The target is an RNA polymerase sigma-70 factor of the ECF subfamily, from Paenibacillus.

Target sequence: MKGTAVPSEKNEMRDASKSLSFGEKTEILKRYEAFSYQIAHYLLQEERAAQSAAEGALLELYRSEEFFRLTAIQKGEYVRKVSMKHALLVRRQADTSRMRA

Starting nanobody, numbered sequentially along the chain: QVQLVESGGGLVQAGGSLRLSCAASGSLFFLSNLGWYRQAPGKQRELVATITAGGSTNYADSVKGRFTISRDNAKNTVYLQMNSLKPEDTAVYYCRHDQPFLGKTNVYWGQGTQVTVSS

Here is the predicted structure of the unmutated complex.
């Protein structure tokens, strides 16, 4: 099993620019904080719940290596989907707490 | 709301070591700047050490070389390793969590853990 080293080495050399640092990832996420909050607030109509949903969404996005490889347009759609998911999760948790109280 | 729980305090003889831990609830620990502060009786609360979300550290002059702050984002926990303890280190130690969100910073404090260094 033999491969040519030269083309593979050039592809591997651009890997340093492919791998995002913690700081680079968090700077990207900051751009989407307001958007995530706005989506969650539209669905929940309550500030504390919307913040909780947006925070959960941001953590999920941070953990997704796929997200960071997307184009800006694709990132926006990904954030929308994840933020909606977390808003619905927060709503379900609120319904469960109302039953216990 | 972020809840912070310190542990690891206690009584120790001068020259000894302690490791403080502060576990945080919530989703945004990985974005947060963290710190340890202390307050001795009759004194104002003072900075001991900080660590940024990116891992940069800063220390009060009185503890440099003896104390080390670190963080474990997987466990939502910040630590303070305290070596070569002196009676002057006796204080209540508080962890502080500065959580940035939407261009603002929310500040949270722990309840504090007592450190007493006997001679």
């Amino acid at each position: 099993m033999k491969g040519t080293a030269v083309p593979s080495e050039k592809n591997e050399m651009r890997d340093a620019s492919k791998s995002l640092s913690f700081g680079e990832k968090t700077e990207i996420l900051k751009r989407y904080e307001a958007f995530s909050y706005q989506i969650a607030h539209y669905l929940l109509q309550e500030e504390r719940a919307a913040q909780s949903a947006a925070e959960g969404a941001l953590l999920e996005l941070y953990r997704s290596e796929e997200f960071f490889r997307l184009t800006a347009i694709q990132k926006g759609e990904y954030v929308r989907k994840v933020s909606m998911k977390h808003a619905l999760l927060v709503r379900r948790q609120a319904d469960t707490s109302r039953m216990r109280a | 709301q972020v809840q912070l729980v310190e542990s690891g305090g206690g009584l120790v003889q001068a020259g000894g070591s302690l490791r403080l831990s502060c576990a945080a609830s919530g989703s945004l620990f990985f974005l947060s700047n963290l710190g340890w502060y202390r307050q001795a009786p009759g004194k104002q609360r003072e900075l001991v050490a900080t660590i940024t979300a990116g891992g940069s550290t800063n220390y009060a002059d009185s503890v440099k070389g003896r104390f080390t702050i670190s963080r474990d984002n997987a466990k939502n926990t910040v630590y303070l390793q305290m070596n070569s303890l002196k009676p002057e280190d006796t204080a209540v130690y508080y962890c502080r969590h500065d959580q940035p969100f939407l261009g603002k910073t929310n500040v949270y404090w722990g309840q504090g853990t007592q450190v007493t260094v006997s001679s």

All structures and binding outcomes here were computed, and none was measured in an assay.

## Round 1: Phe101Lys

The Phe101Lys variant led to a predicted loss of affinity relative to the starting design. Phe101, in the binder's CDR3, had rested against target residues Glu33, Gln51, Ala54 and Leu58, whereas the lysine variant could not be placed reliably. Even with a glutamate nearby, a flexible, charged chain was probably a poor replacement for a ring covering nonpolar surface.

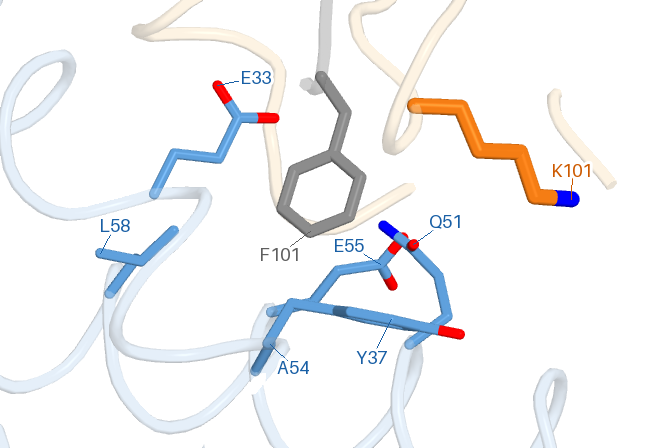
Phe101Lys, with the old side chain in gray, the new one in orange and target residues including Glu33, Ala54 and Leu58 in blue. Dashes in these pictures mark polar contacts in a single prediction; only those that persist from model to model count as bonds in the text.

## Round 2: Phe30Trp/Leu31Lys

My read on Phe30Trp/Leu31Lys, from the prediction, was a probable loss in affinity. In CDR1, Phe30 had nestled among the target's Thr26, Leu29, Leu59 and Tyr62, and Leu31 had also touched Thr26. The variant had no convincing binding mode. The bulkier ring or the new charge could have been responsible.

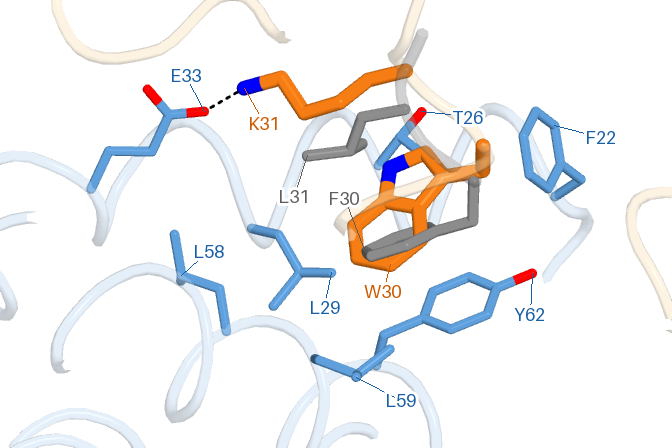
Phe30Trp/Leu31Lys with target residues Thr26, Leu29, Leu59 and Tyr62.

## Round 3: Phe30Tyr/Phe101Pro/Gly103Arg

With Phe30Tyr/Phe101Pro/Gly103Arg, affinity was expected to decrease sharply. Both of the binder's well-packed interface phenylalanines were replaced, along with CDR3's Gly103, which had only grazed target Glu33. No dependable complex emerged. Proline restricts a loop and losing glycine can do the same, but I could not separate those effects from the changed rings.

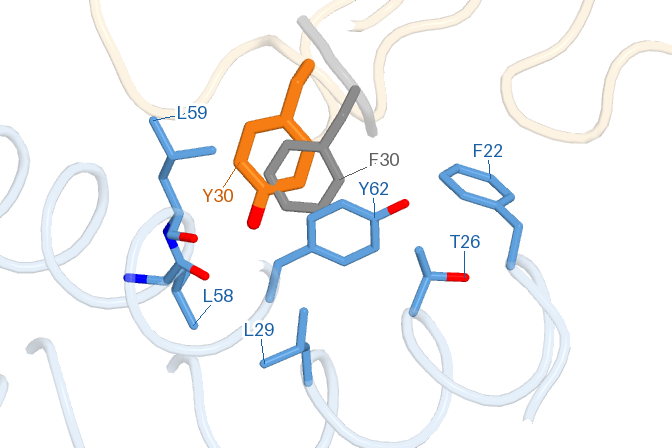
Phe30Tyr, superimposed on the earlier design's pose, with target residues Thr26, Leu29, Leu59 and Tyr62.

## Round 4: Leu31Tyr

Leu31Tyr was tried next, and modelled binding rose. Leucine at this CDR1 position had reached only target Thr26. Tyrosine kept that contact, packed against the target's Lys30 and Glu33, and hydrogen-bonded to Glu33 and the Lys30 backbone. A longer aromatic side chain with a polar tip seemed well suited to this charged stretch of helix. This became the best design so far.

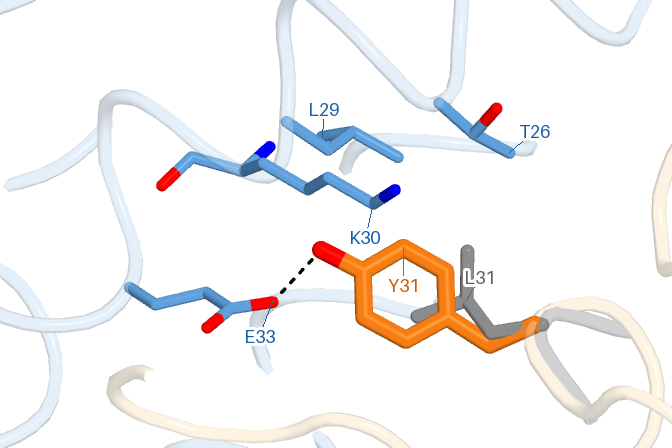
Leu31Tyr with target residues Thr26, Lys30 and Glu33.

## Round 5: Pro100His/Leu102Tyr

The Pro100His/Leu102Tyr variant behaved in the calculation as a weaker binder than the best design so far. In CDR3, Pro100 had merely brushed target Glu33, but Leu102 had hydrogen-bonded to it through its own backbone and lain against Glu33, Ala34 and Tyr37. The variant's placement was uncertain. Tyrosine may have fitted poorly, or losing proline may have loosened the loop.

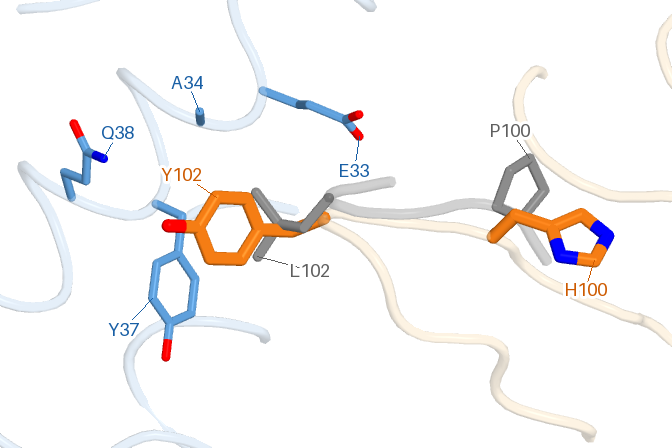
Pro100His/Leu102Tyr with target residues Glu33, Ala34 and Tyr37.

## Round 6: Leu28Tyr

Introduced into CDR1, Leu28Tyr gave a predicted affinity that was badly compromised. The leucine had leaned on target Glu55, and with tyrosine there was no trustworthy bound arrangement. That modest contact hardly explained so large a loss, though I suspected there was too little room for a ring.

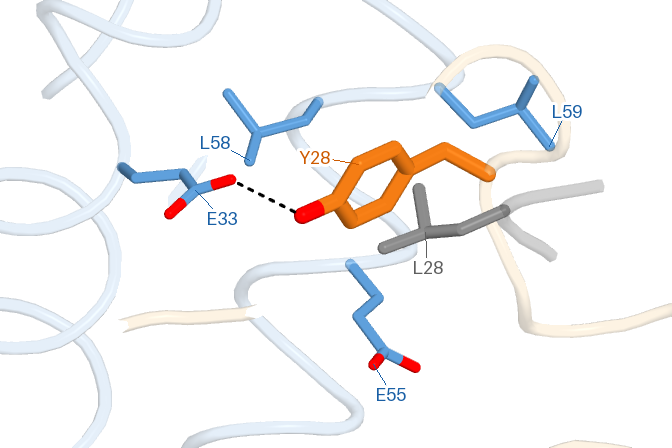
Leu28Tyr with target residues Glu55, Leu58 and Leu59.

## Round 7: Phe30Tyr

Phe30Tyr, now on its own, produced a large predicted loss of affinity. The binder's phenyl ring had occupied the mostly nonpolar patch formed by target Thr26, Leu29, Leu59 and Tyr62. Adding just a hydroxyl left the complex poorly defined, plausibly because the group was crowded or buried without a hydrogen-bond partner.

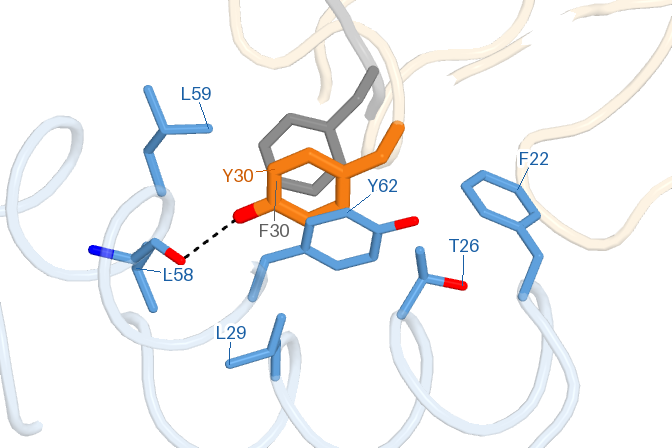
Phe30Tyr with target residues Thr26, Leu29, Leu59 and Tyr62.

## Round 8: Ala53Val

I read the prediction for Ala53Val as a likely loss in affinity. Ala53, in CDR2, had set its methyl group against target Phe22, and the valine variant found no clear seat. Although valine is more hydrophobic, it branches close to the backbone and may have been too wide here.

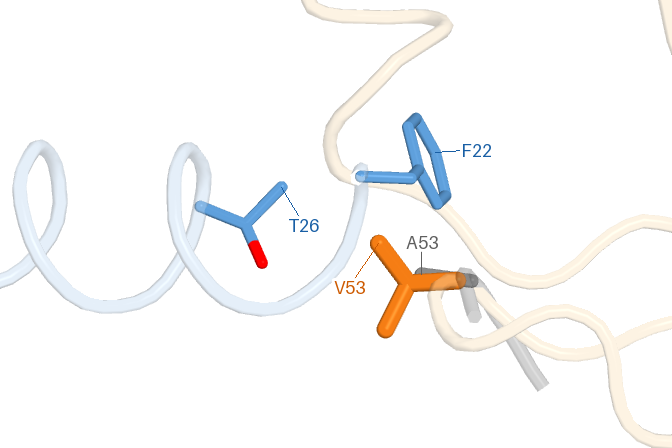
Ala53Val with target residues Phe22 and Thr26.

## Round 9: Ser27Leu/Phe101Ser

With Ser27Leu/Phe101Ser, affinity was predicted to fall steeply. Ser27, in CDR1, had touched target Glu55, while Phe101 had spanned the target surface from Glu33 to Leu58. The new contacts could not be assigned. Serine could hardly fill the space left by the ring, my preferred explanation, but neither substitution was tested alone.

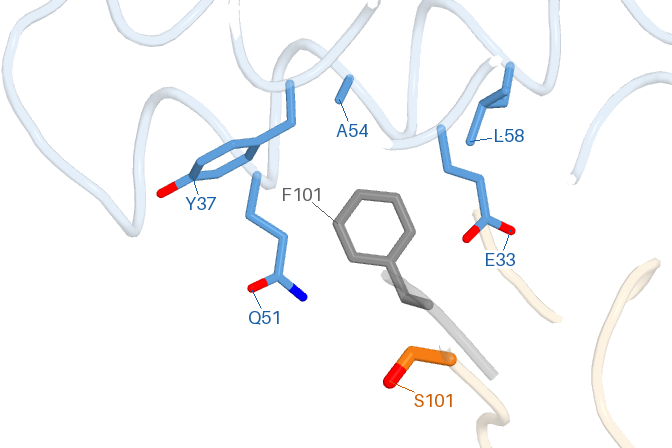
Phe101Ser, overlaid on the earlier design's pose, with target residues Glu33, Gln51, Ala54 and Leu58.

## Round 10: Phe101His

Phe101His was tried, and modelled binding dropped a long way. The packing against target Glu33, Gln51, Ala54 and Leu58 gave way to an unresolved interface. Histidine kept a flat ring but a smaller, more polar one, suggesting that this site needed phenylalanine's hydrophobic bulk.

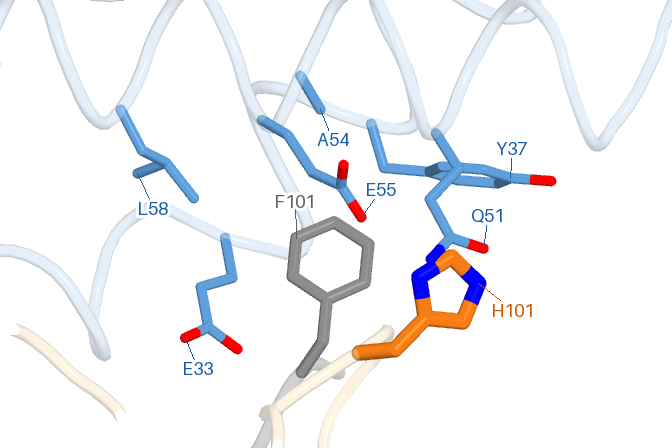
Phe101His, placed on the earlier design's pose, with target residues Glu33, Gln51, Ala54 and Leu58.

## Round 11: Ala53Ile/Pro100Ile/Leu102Arg

The Ala53Ile/Pro100Ile/Leu102Arg variant came out as a weaker predicted binder. It enlarged the residue facing target Phe22, removed the CDR3 proline, and put a charge where leucine had met target Ala34 and Tyr37. With no reliable geometry to inspect, any of these could have contributed.

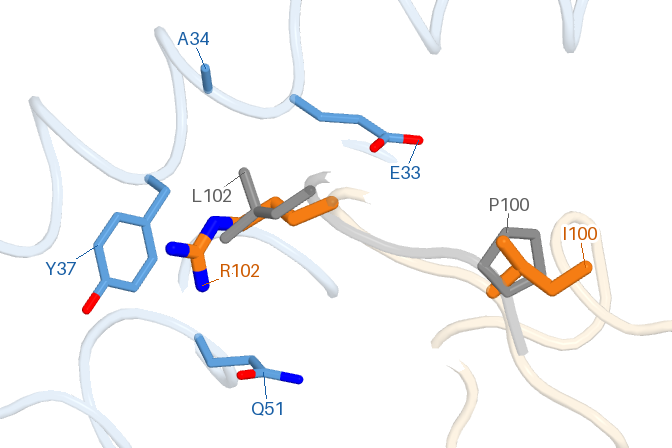
Pro100Ile/Leu102Arg with target residues Glu33, Ala34 and Tyr37.

## Round 12: Ser27Lys/Ala53Ser

Introduced together, Ser27Lys/Ala53Ser improved the computed affinity. Lys27 lay along target Glu55, Gly56 and Leu59, where serine had reached only Glu55. Ser53 traded alanine's packing on target Phe22 for glancing contact with Phe22, Gly23 and Thr26. Elsewhere, the binder's Phe30 gained target Leu58, its Phe101 gained Glu55, and its framework Asn73 hydrogen-bonded to Tyr62, while its Leu102 lost Ala34.

Lysine's reach and its positive charge near a glutamate offered a reasonable explanation, but the credit belonged to the pair. Both were carried forward with Tyr31.

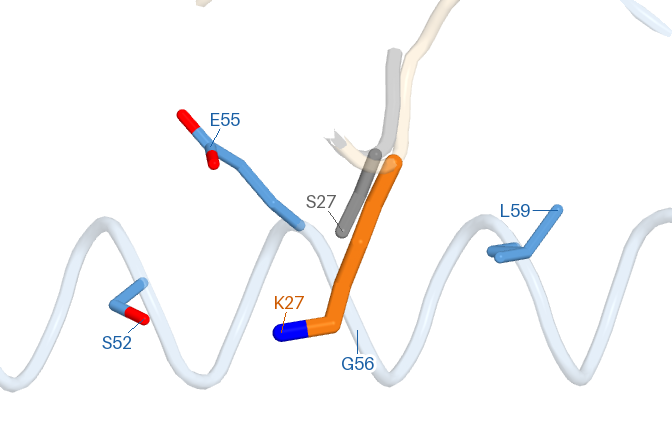
Ser27Lys with target residues Glu55, Gly56 and Leu59.

## Round 13: Leu102Ala

The Leu102Ala variant brought a predicted loss of affinity. Alanine kept the backbone hydrogen bond to target Glu33 and still touched Tyr37, but no longer packed against Glu33, and the binder's Phe101 lost target Glu55. The leucine side chain therefore appeared to matter in its own right, perhaps by helping to seat the loop.

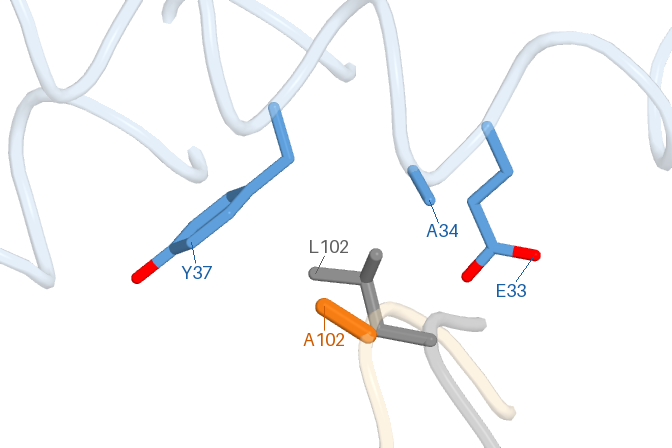
Leu102Ala with target residues Glu33, Ala34 and Tyr37.

## Round 14: Pro100Asn

My read on Pro100Asn, as modelled, was a probable gain in affinity. The proline had no persistent contact with the target, whereas asparagine hydrogen-bonded to target Lys30 through both backbone and side chain. An amide is a natural partner for lysine, and removing proline's constraint may have helped CDR3 approach. This became the best design so far, although the binder's Phe30 lost contact with target Thr26.

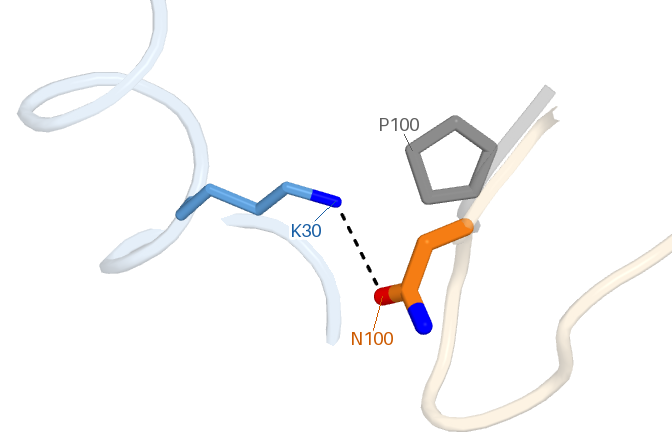
Pro100Asn with target residue Lys30.

## Round 15: Ile51Thr/Asp98Glu/Gln99Leu

With Ile51Thr/Asp98Glu/Gln99Leu, affinity was expected to increase. Position 51 in CDR2 and positions 98 and 99 in CDR3 made no stable target contact before or after, since Gln99's original hydrogen bond to target Glu55 had already gone.

The changes lay elsewhere. The binder's Phe30 regained target Thr26, its Ser53 backbone hydrogen-bonded to that threonine, and its framework Arg71 met target Phe22. Meanwhile Tyr31 lost target Thr26, and Asn100 lost its backbone bond to target Lys30. I inferred an indirect effect on loop shape that could not be pinned on one substitution. All three were kept.

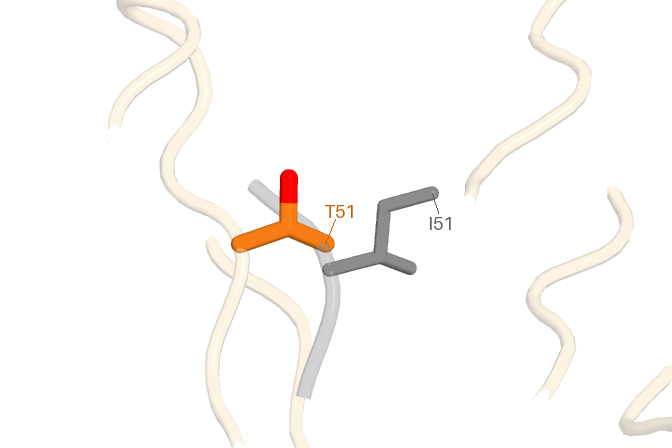
Ile51Thr, with no target residue near enough to be drawn.

## Round 16: Leu28Ile/Phe101Ala/Leu102Gln

The Leu28Ile/Phe101Ala/Leu102Gln variant behaved as a much poorer binder in the prediction. Leu28 had contacted target Glu55, Phe101 the patch around target Ala54 and Leu58, and Leu102, by now, target Tyr37 and Gln51. No credible complex was found. Stripping so much hydrophobic surface from CDR3 was a likely cause, though the altered branching at position 28 could have added to it.

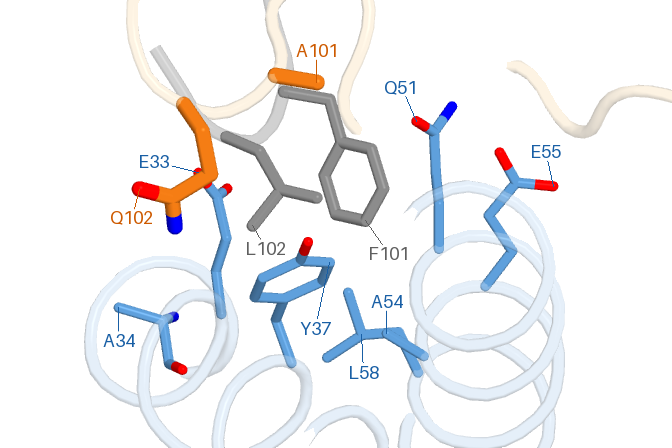
Phe101Ala/Leu102Gln, superimposed on the earlier design's pose, with target residues Tyr37, Gln51, Ala54 and Leu58.

## Round 17: Lys27Trp

Lys27Trp was tried, and computed binding fell sharply. Lysine had lain against target Glu55 and Leu59, but tryptophan made no lasting contact, although the binder's Tyr31 recovered target Thr26. The rigid, neutral indole probably could neither follow the helix surface nor complement its negative charge.

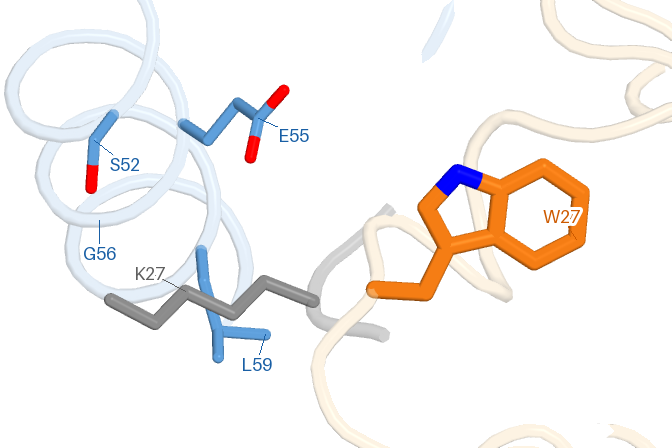
Lys27Trp with target residues Glu55, Gly56 and Leu59.

## Round 18: Tyr31Leu/Leu102Asp

Introduced into the binder, Tyr31Leu/Leu102Asp severely reduced the predicted affinity. Tyr31 had packed against target Lys30, Glu33 and Leu58 and hydrogen-bonded to Glu33, as had the Leu102 backbone. The variant's position was ambiguous. Returning to leucine removed the hydroxyl, and aspartate may have repelled that same glutamate, so both substitutions were suspect.

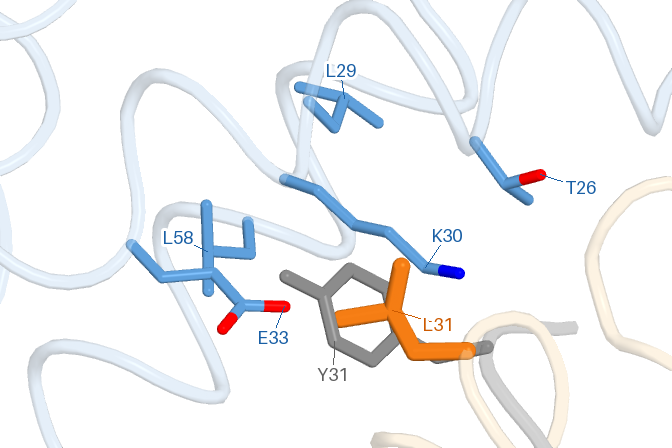
Tyr31Leu with target residues Lys30, Glu33 and Leu58.

## Round 19: Thr52Ser/Phe101Leu/Leu102Asp

The Thr52Ser/Phe101Leu/Leu102Asp variant gave a large predicted loss of affinity. Thr52, in CDR2, had only skimmed target Phe22, whereas the two CDR3 residues had been firmly engaged around target Glu33 and Gln51. No well-defined interface remained to examine. The missing ring and the added negative charge seemed the likelier causes, though neither was isolated.

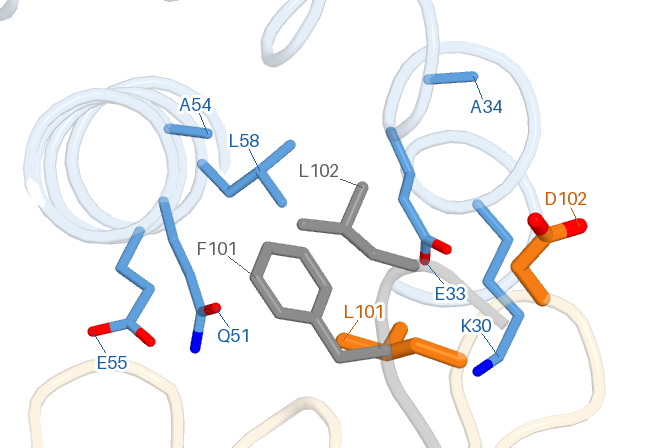
Phe101Leu/Leu102Asp, overlaid on the earlier design's pose, with target residues Glu33, Gln51, Ala54 and Leu58.

## The final design

The best design overall came from round 15 and was predicted to bind far better than the start. It carried Ser27Lys/Leu31Tyr/Ile51Thr/Ala53Ser/Asp98Glu/Gln99Leu/Pro100Asn, and its interface was modelled with confidence.

Final sequence: QVQLVESGGGLVQAGGSLRLSCAASGKLFFYSNLGWYRQAPGKQRELVATTTSGGSTNYADSVKGRFTISRDNAKNTVYLQMNSLKPEDTAVYYCRHELNFLGKTNVYWGQGTQVTVSS

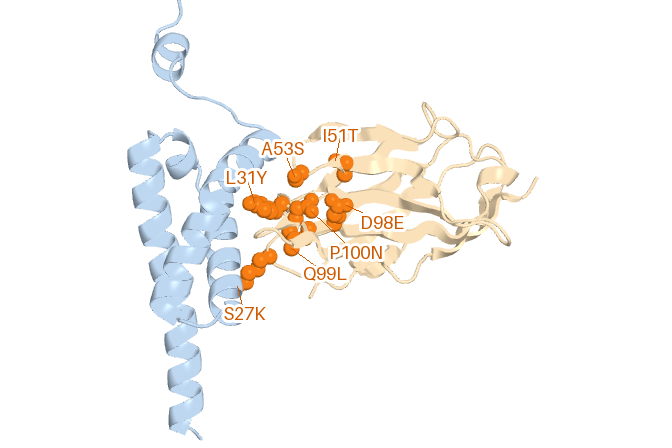
The whole final complex, with the target in pale blue, the binder in pale orange and the side chains that differ from the start as orange spheres.

## What this target wants from a binder

The predictions favored two phenylalanine anchors on the target's helices: Phe30 against target Thr26, Leu29, Leu58, Leu59 and Tyr62, and Phe101 against target Glu33, Gln51, Ala54, Glu55 and Leu58. They also favored hydrogen bonds to target Glu33 from the binder's Tyr31 and Leu102 backbone, with that leucine's side chain against target Tyr37 and Gln51. Beside target Glu55, they preferred a long, positive lysine at binder position 27 and leucine at 28.

Around this core, a small residue suited binder position 53, and framework Arg71 and Asn73 reached target Phe22 and Tyr62, respectively. Asparagine was preferred to proline at binder position 100, although its hydrogen bonds were not among the final contacts.

The predictions argued against polar or charged replacements for the anchors, even one extra hydroxyl at position 30. They also disfavored large rings at 27 or 28, branched side chains at 53 and trimming Leu102, and probably a charge at 102, though that was seen only alongside other substitutions.